# Mutating a minibinder against a DUF91 domain-containing protein

Target, a DUF91 domain-containing protein: MICGKLEACVKRTIKGQSPDKCDNRKENCIEFSDTRMYVKCEEKKKKYILENTMGKHVVSYRMDGGIVHVDAKVPEGVAKCDYLYVIDTDKPTAVLTELKGVDVAKAIQQIDSTLMLFSGFFRKCSKVYGRIIVASAVPKLNASPAYVKLQNKLRNSYRGNLKVASIQLIERDTDLPVVK

Starting binder: GFIEVEIKERDNGIVEIEVEIENDENGDFYMYAEFSKGDDDEDVLDEFLEILEEIYDDENKEELEEIKKAIRKAIN

Predicted starting complex, target first:
Amino acid sequence: MICGKLEACVKRTIKGQSPDKCDNRKENCIEFSDTRMYVKCEEKKKKYILENTMGKHVVSYRMDGGIVHVDAKVPEGVAKCDYLYVIDTDKPTAVLTELKGVDVAKAIQQIDSTLMLFSGFFRKCSKVYGRIIVASAVPKLNASPAYVKLQNKLRNSYRGNLKVASIQLIERDTDLPVVK
Amino acid sequence: GFIEVEIKERDNGIVEIEVEIENDENGDFYMYAEFSKGDDDEDVLDEFLEILEEIYDDENKEELEEIKKAIRKAIN
Repeated sequence: MICGKLEACVKRTIKGQSPDKCDNRKENCIEFSDTRMYVKCEEKKKKYILENTMGKHVVSYRMDGGIVHVDAKVPEGVAKCDYLYVIDTDKPTAVLTELKGVDVAKAIQQIDSTLMLFSGFFRKCSKVYGRIIVASAVPKLNASPAYVKLQNKLRNSYRGNLKVASIQLIERDTDLPVVK
Repeated sequence: GFIEVEIKERDNGIVEIEVEIENDENGDFYMYAEFSKGDDDEDVLDEFLEILEEIYDDENKEELEEIKKAIRKAIN
């Protein structure tokens, strides 16, 4: 079962309240919730760093193994993004981050699936950004229909953008709208 | 082969590296990364450059080495 309480959880957590008891409290969905300067995830020499230069409250959610219940069977082929960062702007700003070895196509699918699964939350965000970091060179993506479709979706429906990087991406919160 | 690199430094010390690679045998590839200038993460930079070397089937190794030097200089 996918968590249906994400919006309410975000609202309480951003206000500095601990999440109230929830039916799935065995699941540790929140990695951190504070105003730290460096919001980071890293796996096997793939790194994403978001610099919180405006000092906003940031909540980090684990998607796999957190929001998706370990006791519930997730159907094979249900793709989900690994990391969700929520920044406490007037309306929340969301960053969906995937760290992959070489499979950019799968990362695109995982971000797109996550947008659909939590569309009620993401549609209320001011902006939603997608970030993919891989441990390889990337075949040129301009001919990939899935890439173009996700890029257009994030831009046109979520006021954000999609970046794909090799090895490391370091960006300031104020630079999130900057496209490459 | 063909290799083209663009290096940009932002005012906050972030260095953007963009590389386009055309390889007759392996096809066309793209690499993009951002690094903090003066950062002690030399292992991360080394991994980026190893991938670049692996992809670039270079008849002109001098060109590749000059590009690697430029990238290292821009980040250090």

All structures and outcomes here come from computed predictions, not laboratory measurements.

## The first helix and third strand

Q: The first mutant changes the binder's E to D at position 50, I to V at 51 and N to D at 60. Only I51, on the helix, has steady contacts, with target A135, S136, A137 and I167. Good idea or bad idea?

A: Good idea: predicted affinity rises, and this becomes the current lead. V51 touches only target S136, while binder F29 gains target V138. A smaller side chain may let the neighboring strand settle, though no single mutation can be credited.

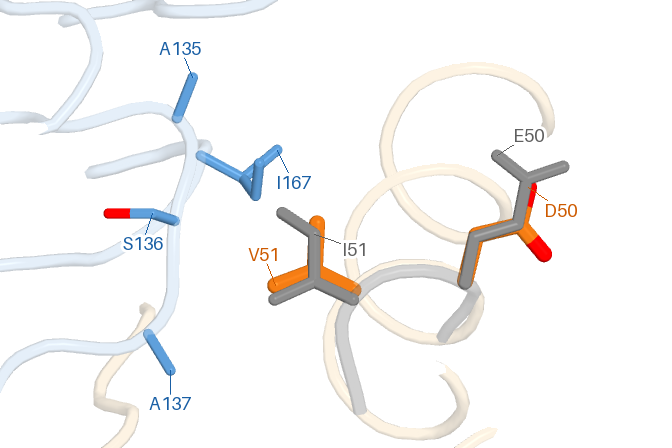
I to V at position 51 and E to D at 50, with target A135, S136, A137 and I167 (old side chains gray, new orange, target blue). The close-ups each come from a single predicted structure, whose polar contacts are dashed; the text follows the consensus of the predictions, so the two can differ.

Q: Binder M31 touches target A137 and S166, while E47 lies against target I167 and salt-bridges K45. Is binding preserved with M to T at position 31 and E to Q at 47?

A: Yes, predicted binding is essentially preserved, and the lead stays. T31 keeps only A137, and Q47 retains its packing without the salt bridge. New contacts, including binder E22 with target K140, may compensate.

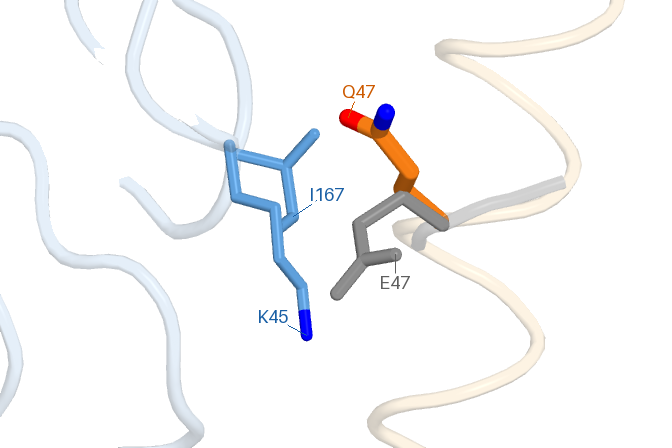
E to Q at position 47, beside target K45 and I167.

Q: Binder D28 shares a backbone hydrogen bond with target K140, and F35 grazes target Q168 and I170. Does D to S at position 28 with F to D at 35 raise, lower or preserve binding?

A: It sharply lowers predicted binding, leaving no reliable pose. Aspartate suits strands poorly and might unsettle this one, but the two effects are not separated.

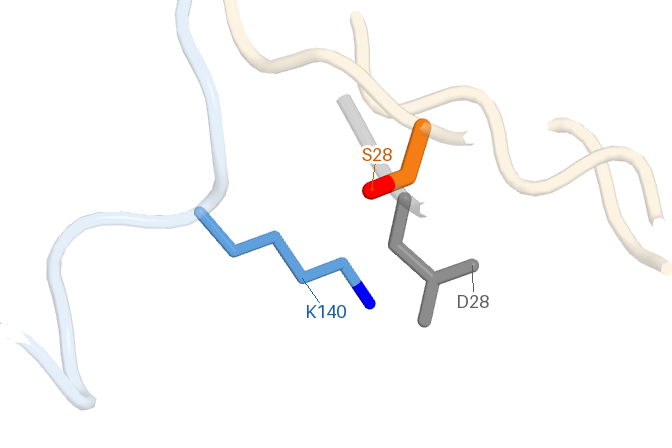
D to S at position 28, overlaid on the lead's pose beside target K140.

## The loop at position 12 and the helix

Q: Binder E6 salt-bridges target K180, N12 touches target R172 and hydrogen-bonds to D175, and F35 skims the interface. Is combining E to D at position 6, N to D at 12 and F to Y at 35 harmful or helpful?

A: Very harmful, by prediction. No dependable complex emerges. Repulsion between the new D12 and target D175 is one possible contributor.

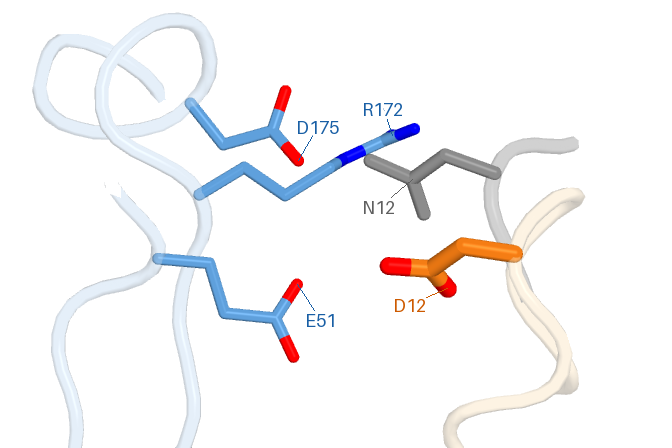
N to D at position 12, with target E51, R172 and D175.

Q: Binder V51 rests against target S136. Does V to Y at position 51 damage binding?

A: It does: predicted binding suffers badly, and the binder cannot be placed with confidence. This spot accepts valine and isoleucine but probably lacks room for an aromatic ring.

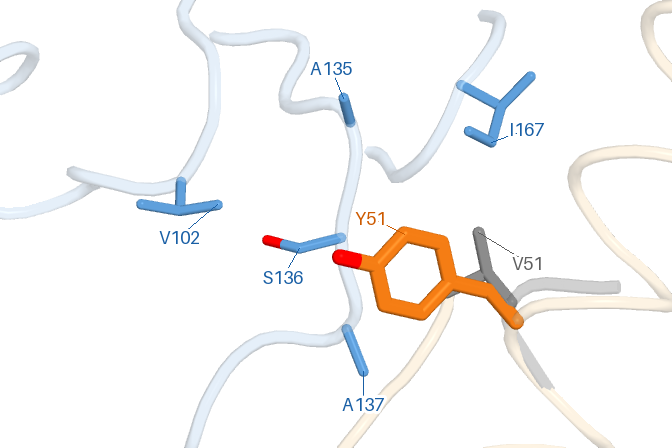
V to Y at position 51, among target V102, A135, S136, A137 and I167.

Q: Binder R10 salt-bridges target D175 near K163, N12 also bonds to D175, and E47 pairs with target K45. What about R to D at position 10, N to H at 12 and E to Y at 47: good idea or bad?

A: Bad idea: predicted binding drops steeply, with no trustworthy pose. Removing both salt bridges and putting an acid near D175 could explain it.

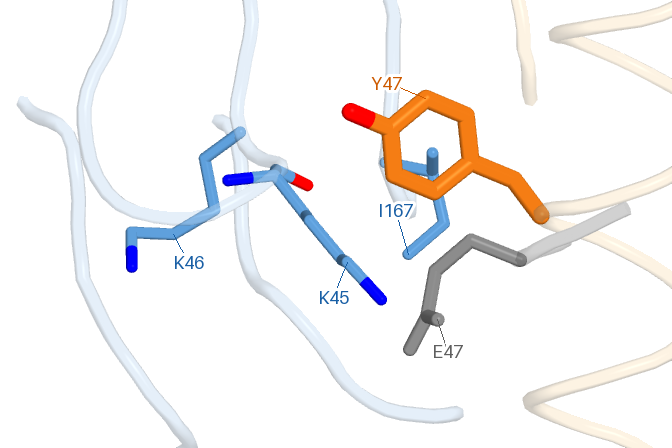
E to Y at position 47, overlaid on the lead's pose near target K45, K46 and I167.

## Around the target's K140 loop

Q: Binder D28 meets target K140 through packing and a backbone hydrogen bond. Is binding preserved with D to E at position 28?

A: Yes, essentially, in the prediction, so the lead is unchanged. E28 makes the same contacts, and a backbone bond probably depends little on side-chain length.

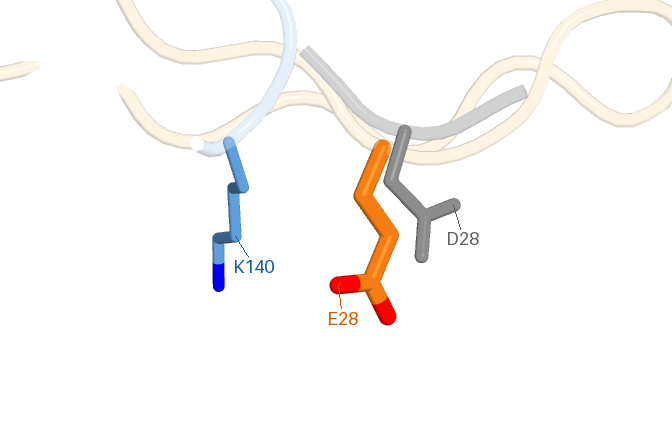
D to E at position 28, beside target K140.

Q: Binder Y30 makes only a backbone hydrogen bond with target V138. Does Y to E at position 30 raise, lower or preserve binding?

A: It raises predicted binding, and this mutant becomes the current lead. E30 keeps that bond, nestles against target V138, K140 and L141, and hydrogen-bonds to the L141 backbone. Its flexible carboxylate apparently reaches a backbone amide that tyrosine does not.

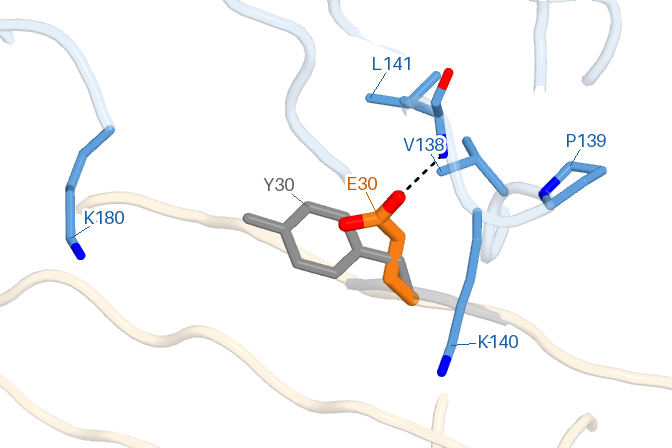
Y to E at position 30, with target V138, P139, K140, L141 and K180.

## The strands and the loop at position 12

Q: Binder R10 pairs with target D175, E20 brushes target K140, and Y32 touches target A165 and bonds to the S166 backbone. Is combining R to I at position 10, E to S at 20 and Y to P at 32 harmful or helpful?

A: Very harmful, as modelled. I10 loses the salt bridge, S20 stays marginal, and P32 keeps the backbone bond but loses A165. Proline may distort the strand, compounding the lost charge pair.

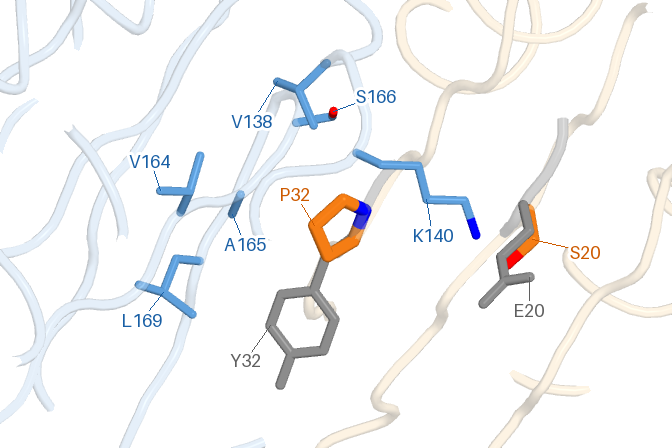
Y to P at position 32 and E to S at 20, with target K140, A165, S166 and neighbors.

Q: Binder K8 has no steady contact, N12 hydrogen-bonds to target R172 and D175, and D28 touches target K140. Do K to E at position 8, N to D at 12 and D to E at 28 damage binding?

A: They do; predicted binding suffers. D12 still touches R172 but sits near the like-charged D175. E28 bonds to the K140 backbone, while binder E30 loses target L141. Since E28 alone is tolerated, repulsion at position 12 is a reasonable suspect.

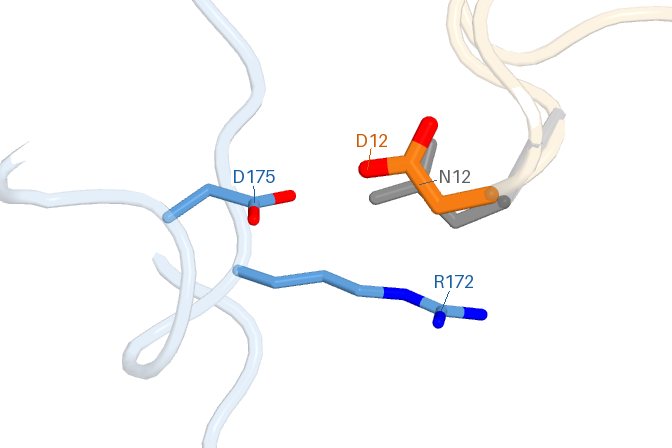
N to D at position 12, beside target R172 and D175.

## The helix face and its surroundings

Q: Binder F48 lies against target S166 and I167. F to M at position 48: good idea or bad idea?

A: Bad idea; predicted binding drops. M48 touches only I167, and binder N12 and E30 also lose contacts. The rigid ring may brace the interface better than flexible methionine.

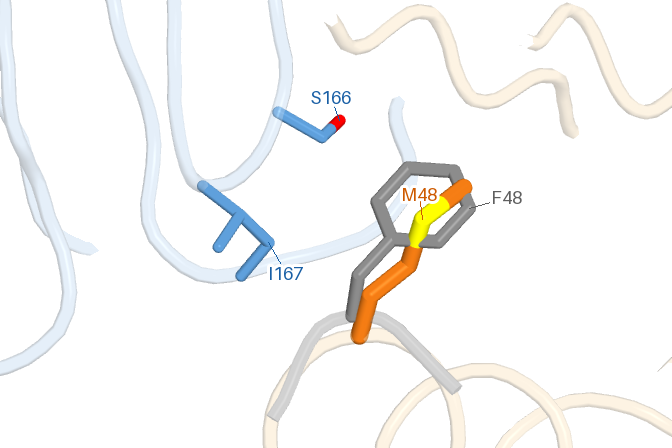
F to M at position 48, beside target S166 and I167.

Q: Binder K8 lacks a steady partner, D28 touches target K140, and E47 salt-bridges target K45. Is binding preserved with K to F at position 8, D to S at 28 and E to N at 47?

A: Yes, predicted binding is about the same, and the lead stands. F8 finds no partner, S28 holds K140, and N47 touches target K45 and I167 without the salt bridge, which again looks dispensable. Tolerance of S28 also points to D35 as the problem in the third mutant.

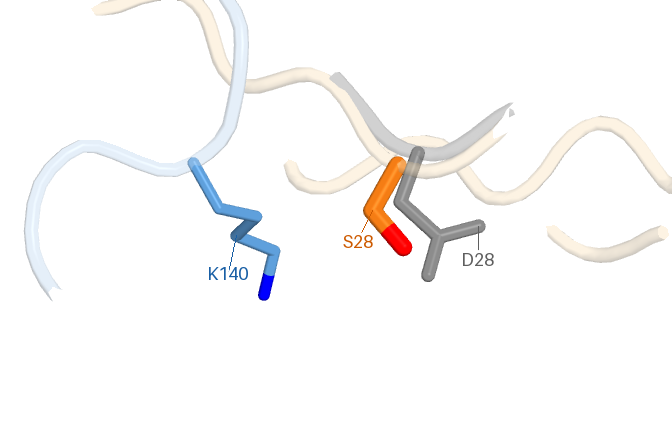
D to S at position 28, beside target K140.

Q: Binder N12 bonds to target R172 and D175, and V44 touches target Q168. Does N to Q at position 12 with V to L at 44 raise, lower or preserve binding?

A: It preserves predicted binding and is not carried forward. Q12 bonds to R172 but loses D175, while L44 trades Q168 for target K45, K47 and I167. Gains and losses may cancel.

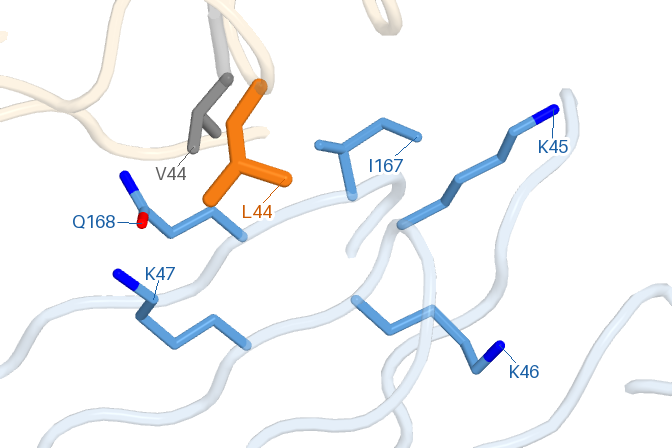
V to L at position 44, among target K45, K46, K47, I167 and Q168.

## The third strand and nearby loops

Q: Binder N12 engages target R172 and D175, and F29 covers target A137, V138 and P139. Is N to Y at position 12 with F to W at 29 harmful or helpful?

A: Neither, by prediction, so the lead remains. Y12 touches both partners and hydrogen-bonds to D175, while W29 covers the same patch as before. Both sites seem to have room for larger rings.

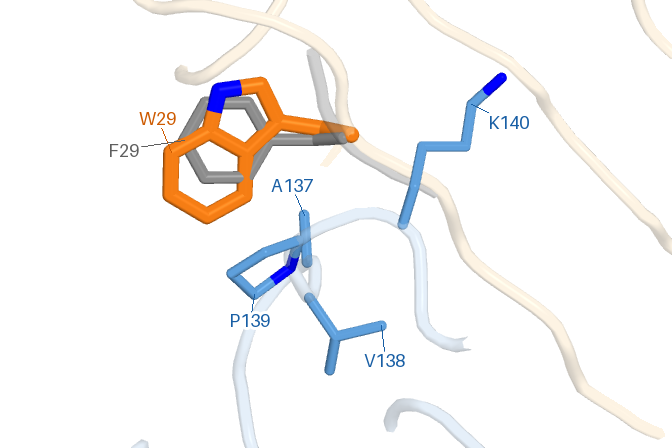
F to W at position 29, with target A137, V138, P139 and K140.

Q: Binder Y32 touches target A165, and E34 salt-bridges target K163 and touches L169. Their backbones pair with target S166 and Q168. Do Y to F at position 32 and E to T at 34 damage binding?

A: They don't; predicted binding improves, making this the current lead. F32 keeps tyrosine's contacts. T34 gives up K163 and L169 but retains the Q168 bonds and adds one to the backbone of target I170. That bond and threonine's preference for strands may help, though neither mutation is tested alone.

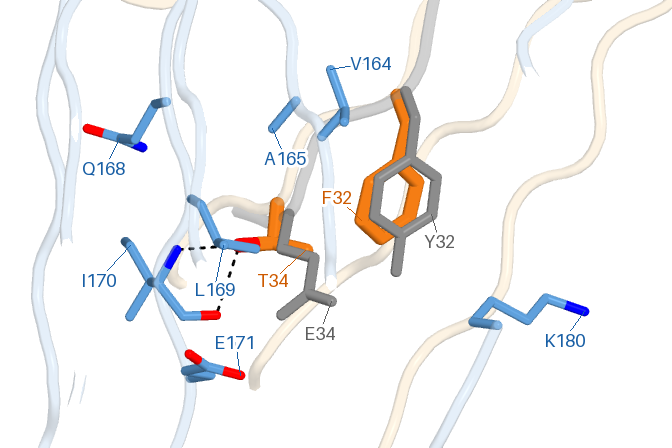
Y to F at position 32 and E to T at 34, with target A165, Q168, L169, I170 and neighbors.

Q: Binder D39 sits in a loop without lasting target contact. D to Q at position 39: good idea or bad idea?

A: Neither, really. Predicted binding holds steady and the lead stays, probably because Q39 does not engage the target either.

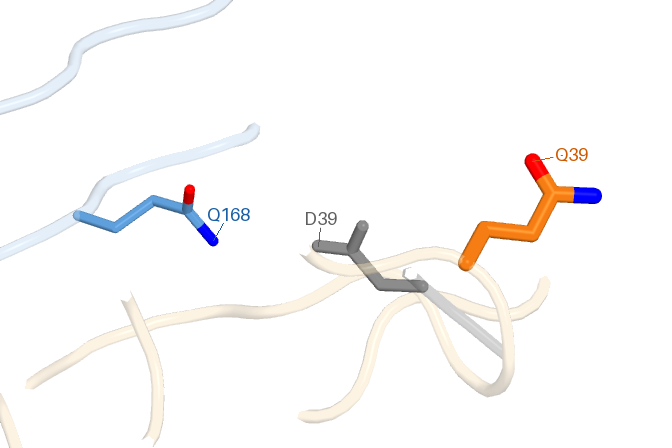
D to Q at position 39, with target Q168.

## What this target wants

The best design carries D50, V51 and D60, then E30, then F32 and T34, and is predicted to bind far better than the start.

Its sequence: GFIEVEIKERDNGIVEIEVEIENDENGDFEMFATFSKGDDDEDVLDEFLDVLEEIYDDEDKEELEEIKKAIRKAIN

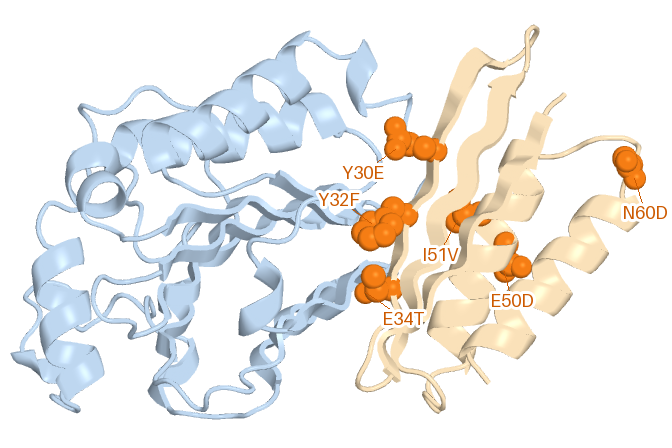
The whole final complex, with the target pale blue, the binder pale orange and side chains that differ from the start as orange spheres.

The predictions favor a binder strand whose backbone pairs with target K140, V138, S166 and Q168. Along it, they favor an aromatic at 29, glutamate at 30, and phenylalanine at 32 together with threonine at 34. Position 28 accepts aspartate, glutamate or serine.

On the helix, they favor a compact hydrophobic residue at 51 and phenylalanine over methionine at 48, while 47 can be neutral and polar. Near target D175, they favor arginine at 10 and a neutral hydrogen-bonding residue at 12.

They argue against tyrosine at 51 and, less certainly because these come with other mutations, against proline at 32 and aspartate at 10, 12 or 35.